Biochemist: An arginine juts from a helix of our target, amid a patch rich in positive charge. The protein is small ribosomal subunit protein bS20 from the Terrabacteria group, and its partner is a 92-residue minibinder.

Target: MTSKKSAQKAARVSQRKAQRNKSIHSSVKTAVTKARKLILQNDLDAAQEAVKQAVKALDKAAQKGVIHPNNAARRKSRLMKRLNQTLAASQRQEE

Starting binder: SAEERAHIATFRAVMAEADQPGDTTSPPGRERVDNRLVDGAVALRQLHVDIKRMIRRLPPGSPEAQRGERLARAVAHQFERLHRRAIALPDQ

Computed backbone of the complex, before any changes:
């Protein structure tokens, strides 16, 4: 059984890690949601920037161990596919 | 034409995938439905562009151009429906 001081230190460390992970999850959710909305709105310049920021958030979350690297890769691939399809449609629309 | 028939086939395929019923009562189910709606909406936008390009190559006012315009309007209608459904899903 750990000492009282050791148990209090472990609880504080656990609480800080939970807050960091919650913050990283929220940052990913915010970035991905923004990218999705801008793609649907066909705001090409904003969508490109938003996808870039979403990719950064996904990479950070995977690097910190908050999400599995395979999860991050799959979500990045989906965002990039949607962006590329939107950009290609815009280019074909131009005469 | 072959191009018109291909666009109709694509439209049907996109709608069949996007309109699949899904569980919207749980976060994983909502995410799967959201992904299908977004993928469908993006595909319909691309299809609409392709149909409009086809129409531009047709004689104005021709029966073929008129059919193309009706198809383009149907595609645009379904795009708005999928877009509204995607917006209506709760964030999770």
């Amino acid at each position: 059984m750990t000492s009282k001081k050791s148990a209090q230190k472990a609880a504080r460390v656990s609480q800080r890690k939970a807050q960091r992970n919650k913050s990283i999850h929220s940052s990913v959710k915010t970035a991905v949601t923004k990218a999705r909305k801008l793609i649907l709105q066909n705001d090409l310049d904003a969508a490109q920037e938003a996808v870039k920021q979403a990719v950064k958030a996904l990479d950070k979350a995977a690097q910190k161990g908050v999400i599995h690297p395979n999860n991050a890769a799959r979500r990045k691939s989906r965002l990039m596919k949607r962006l590329n399809q939107t950009l290609a449609a815009s280019q074909r629309q131009e005469e | 034409s072959a191009e018109e028939r291909a666009h109709i086939a694509t439209f049907r395929a996109v709608m069949a995938e996007a309109d699949q019923p899904g569980d919207t009562t749980s976060p994983p189910g909502r995410e799967r439905v959201d992904n299908r709606l977004v993928d469908g909406a993006v595909a319909l936008r691309q299809l609409h562009v392709d149909i409009k390009r086809m129409i531009r190559r047709l004689p104005p006012g021709s029966p073929e151009a008129q059919r193309g315009e009706r198809l383009a309007r149907a595609v645009a209608h379904q795009f708005e429906r999928l877009h509204r459904r995607a917006i209506a899903l709760p964030d999770q």

How do they meet?

Structural biologist: That arginine is target R36. The binder's second helix runs past it and target L40, R82 and R92, while its third helix also touches L40. Nothing here comes from an assay: structures and effects on binding are all computed predictions.

Biochemist: What does the binder mutation D34I do?

Structural biologist: It is predicted to strengthen binding greatly. On the second helix, D34 forms a salt bridge with target R36; isoleucine gives that up but still rests against the arginine. Binder D91 gains a salt bridge to R36 and a hydrogen bond to target T33, so the benefit may be partly indirect. This design becomes the parent.

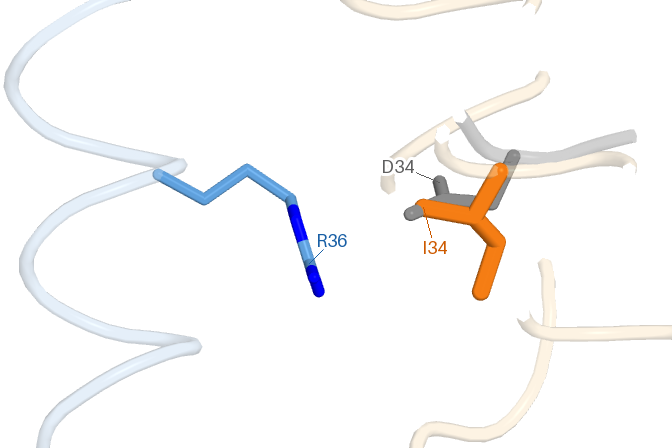
D34I beside target R36, with the old side chain gray, the new one orange and the target blue. In every panel, a dashed line is a polar contact in that particular model; some don't hold up in repeat predictions, and the text doesn't count them.

Biochemist: And Q92S, at the binder's tail?

Structural biologist: The predicted effect is strongly negative. This loop glutamine only grazes target K29, yet with serine the binder has no reliable placement. The contacts don't explain it.

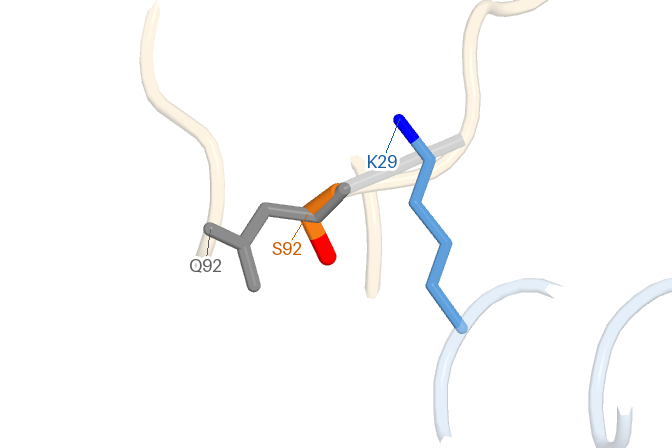
Q92S near target K29.

Biochemist: What about R45F, in the second helix?

Structural biologist: That design is predicted to bind far more weakly. The parent's R45 donates hydrogen bonds to the backbone of target I39 and L40 and leans on L40 and N42. A phenyl ring cannot make those bonds, though without a trustworthy pose the cause is uncertain.

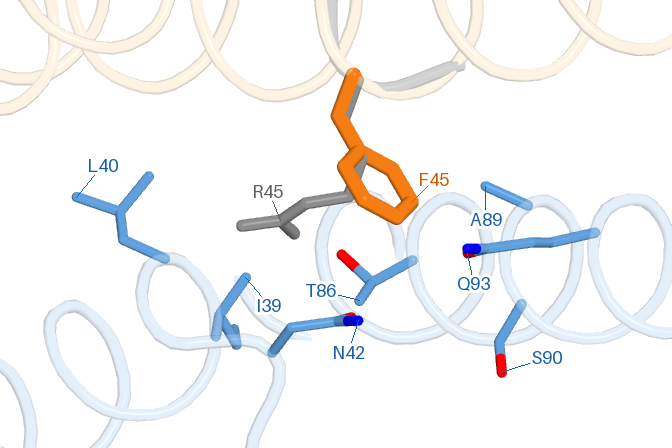
R45F laid onto the parent's pose, near target I39, L40 and N42.

Biochemist: How does R45V/D50L fare?

Structural biologist: It is predicted to destabilize the complex severely, leaving no clear arrangement. These hydrocarbon side chains can supply neither R45's hydrogen bonds nor the salt bridge from D50, further along the helix, to target R92. Their shares can't be separated.

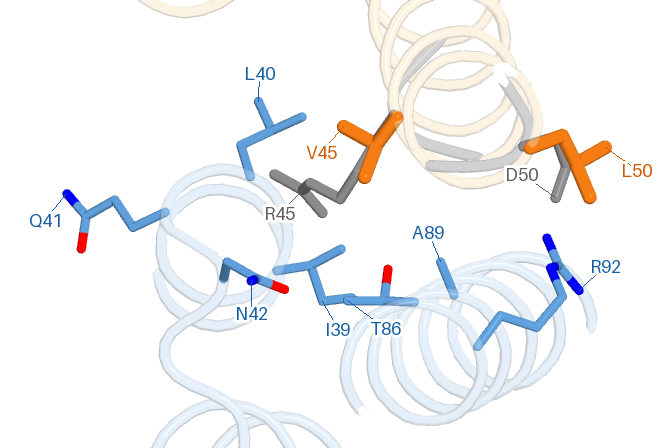
R45V/D50L overlaid on the parent's pose, with target I39, L40 and R92.

Biochemist: And I34D/Q46Y?

Structural biologist: The pair is predicted to be very harmful, and the docking is unresolved. It undoes the isoleucine at target R36 and puts a bulky ring where second-helix Q46 lies against target Q85 and A89. Either mutation could contribute.

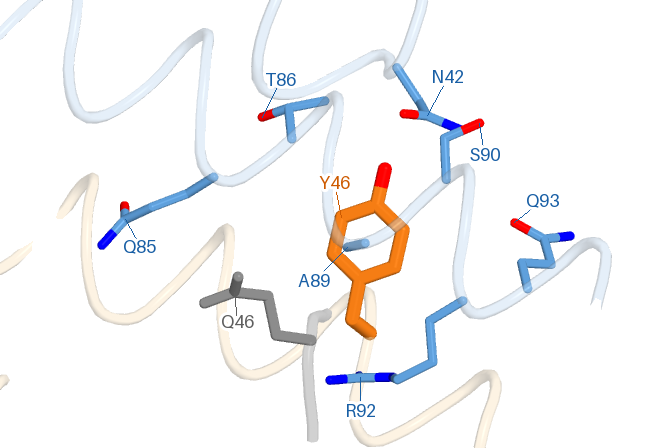
Q46Y among target Q85, A89 and R92.

Biochemist: What happens with E31H?

Structural biologist: Binding is predicted to weaken sharply, with no dependable pose. In the parent, E31 on the second helix forms a salt bridge with target R36, which a mostly neutral histidine presumably cannot replace.

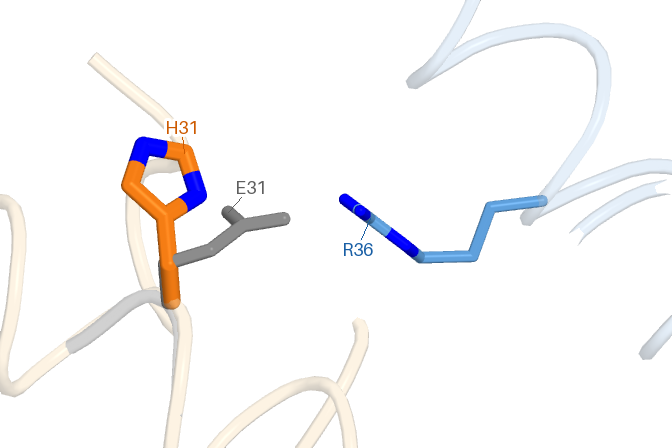
E31H set on the parent's pose beside target R36.

Biochemist: What does R45K do?

Structural biologist: It is predicted to weaken binding greatly, and the binder's position becomes uncertain. Lysine keeps the charge but lacks the branched guanidinium group that bonds to the target backbone. In this parent, charge alone seems insufficient.

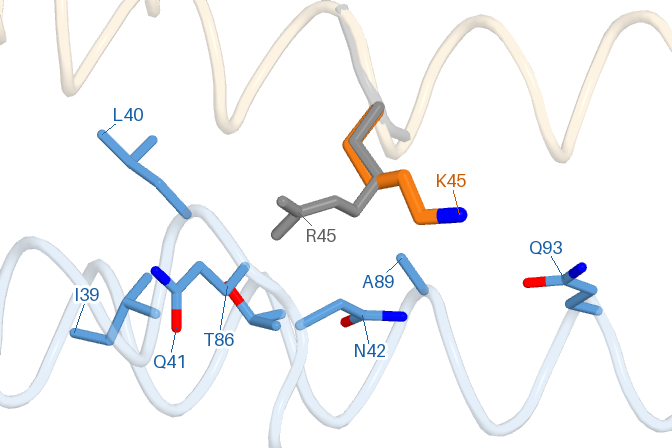
R45K in the parent's pose, near target I39, L40 and N42.

Biochemist: And R45A?

Structural biologist: Again the predicted effect is strongly negative, without a settled pose. Alanine is too short to reach arginine's partners, and its small size suggests that crowding alone cannot explain these losses.

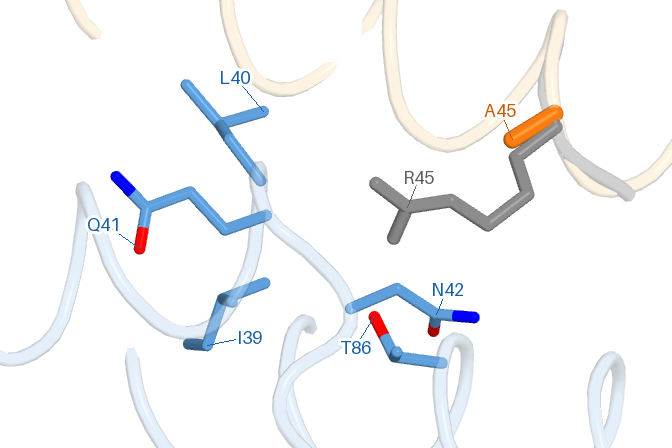
R45A laid onto the parent's pose, facing target I39, L40 and N42.

Biochemist: What about D91Q, on the third helix?

Structural biologist: The design is predicted to bind much more weakly and cannot be placed reliably. D91 touches target K29, hydrogen-bonds to T33 and pairs with R36. Glutamine is longer and neutral, so losing that salt bridge is a plausible cause.

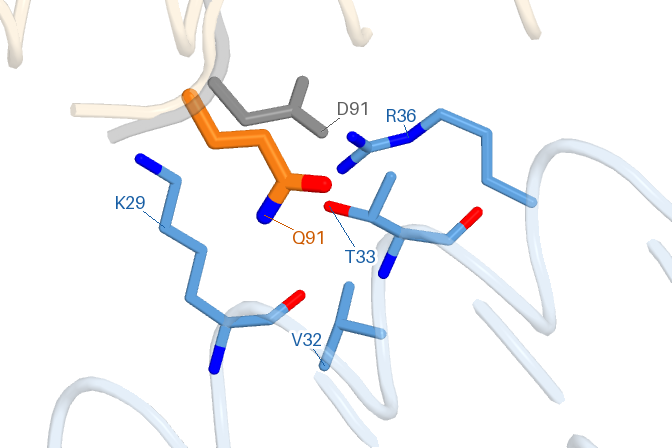
D91Q overlaid on the parent's pose, with target K29, T33 and R36.

Biochemist: How does V42Q come out?

Structural biologist: It is predicted to be very harmful. V42, midway along the second helix, sits against target Q85. A longer, polar side chain may fit poorly there, but no credible pose emerges to show how.

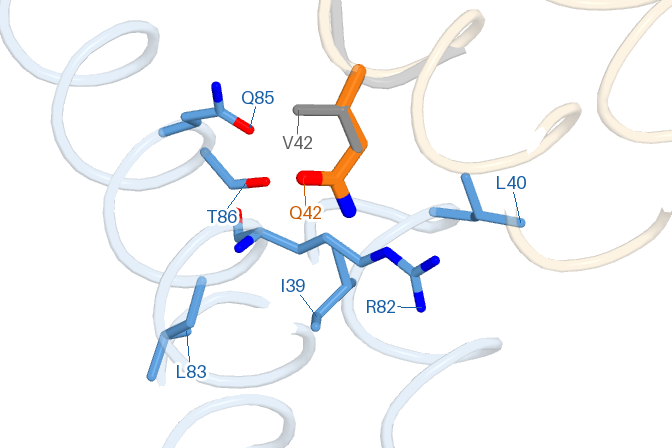
V42Q set on the parent's pose among target L40, R82 and Q85.

Biochemist: And R45Y?

Structural biologist: Tyrosine is predicted to destabilize the complex greatly, leaving its geometry in doubt. Its hydroxyl can donate a hydrogen bond, but apparently cannot stand in for arginine at the backbone of target I39 and L40.

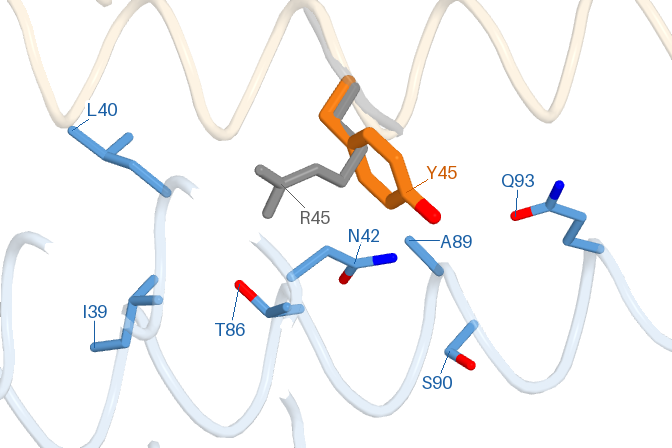
R45Y in the parent's pose, near target I39, L40 and N42.

Biochemist: What does V49E do?

Structural biologist: Much weaker binding is predicted, with no convincing placement. On the second helix, V49 nestles against target R92 and Q93. An acid near arginine might seem attractive, but this spot probably suits a compact nonpolar group against their side-chain carbons.

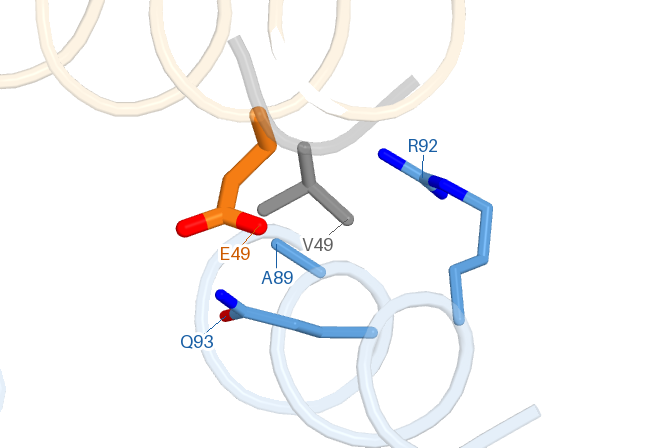
V49E beside target A89, R92 and Q93.

Biochemist: And Q46S?

Structural biologist: It is predicted to be helpful. Glutamine's packing against target Q85 and A89 gives way to a serine hydrogen bond with R92, and binder R56 gains one to the backbone of target E95. The smaller residue may let the helix settle differently. The parent now carries D34I/Q46S.

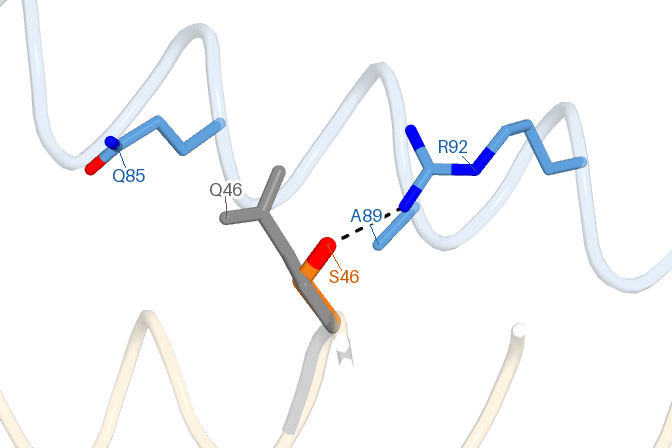
Q46S with target Q85, A89 and R92.

Biochemist: What about N35E/H83K?

Structural biologist: This design is predicted to bind more tightly. N35, on the second helix, touches target R78 and hydrogen-bonds to R82; glutamate forms salt bridges with R36, R78 and R82. On the third helix, K83 lies against target L40 as histidine does, while binder D91 loses its bridge to R36. An acid among arginines suggests an explanation, but neither mutation is tested alone. Both join the parent.

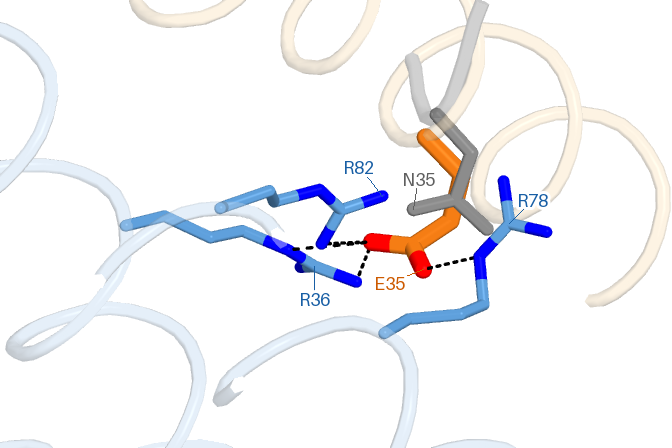
N35E among target R36, R78 and R82.

Biochemist: How does D91N fare?

Structural biologist: It is predicted to be harmless, with no real gain, so the parent keeps D91. Packing against target K29 and T33 and the hydrogen bond to T33 give way to a backbone hydrogen bond with K29. Charge may matter less with the R36 bridge already gone, although both parent and side chain differ from the D91Q case.

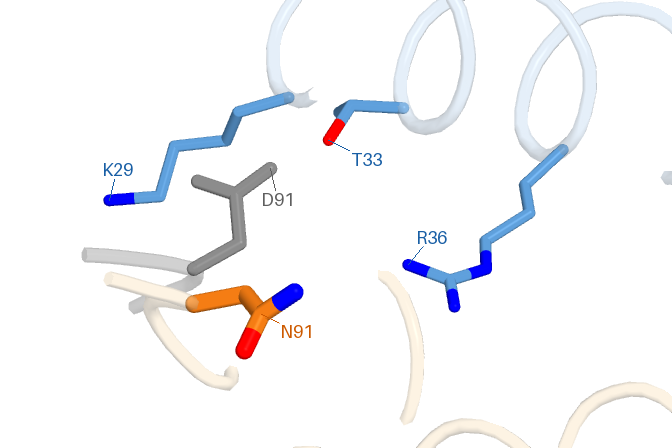
D91N near target K29, T33 and R36.

Biochemist: And P90M?

Structural biologist: It is predicted to stabilize the complex. Proline, near the end of the third helix, makes no lasting target contact, whereas methionine reaches target T33 and R36. Binder I87 now touches target K37, and D91 leaves K29 and forms a salt bridge with K37. The long, flexible side chain probably helps seat this helix, and it stays in the parent.

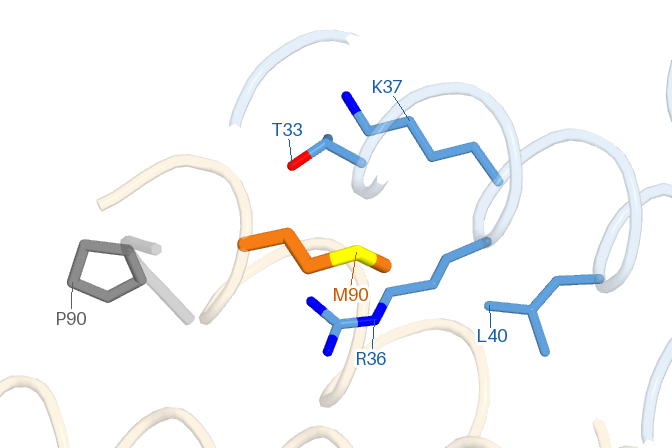
P90M with the old binder laid onto the new pose, beside target T33, R36 and K37.

Biochemist: What does R45S do?

Structural biologist: Predicted binding is about unchanged, and the parent keeps R45. Here arginine bonds to target T86 as well as the I39 and L40 backbone. Serine holds no steady contact, and binder R53 comes close to the like-charged target R92. The contacts don't explain this tolerance. Perhaps the interactions gained elsewhere make R45 dispensable, but serine is untested in the earlier parent.

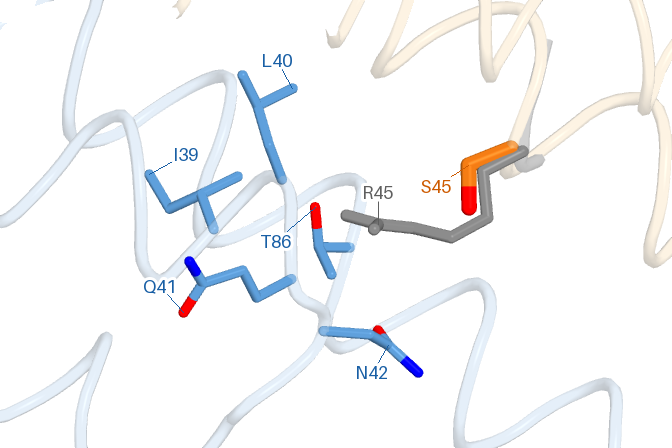
R45S facing target I39, L40, N42 and T86.

Biochemist: Which design ranks highest overall?

Structural biologist: D34I/N35E/Q46S/H83K/P90M, which has a confidently modelled interface and is predicted to bind far more tightly than the start.

Its sequence: SAEERAHIATFRAVMAEADQPGDTTSPPGRERVIERLVDGAVALRSLHVDIKRMIRRLPPGSPEAQRGERLARAVAHQFERLKRRAIALMDQ

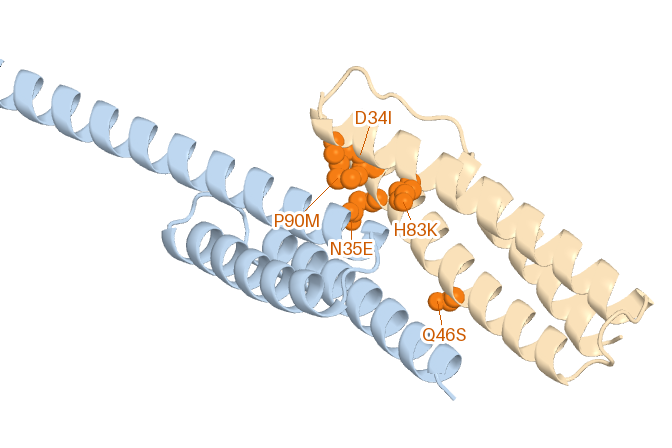
The whole final complex, with the target pale blue, the binder pale orange and side chains that differ from the start as orange spheres.

Biochemist: So what does this target want from a binder?

Structural biologist: The predictions favor acids facing its basic residues: binder E31 at target R36, E35 among R36, R78 and R82, D39 at R82, D50 at R92 and D91 at K37. Between them they favor nonpolar packing from binder I34, V38, V42, V49, I87 and M90, often against those same basic side chains. Serine is preferred to glutamine at binder position 46, although its hydrogen bond does not persist in the final model. Arginine is the safest choice at 45, where it bonds to the target backbone, though serine is tolerated in the best design.

They disfavor histidine at 31, serine at 92, glutamine at 91 while that position pairs with target R36, and longer polar residues in place of the valines at 42 and 49. A nearby arginine does not always call for an acid: at binder positions 34 and 49, the nonpolar residue is predicted to do much better.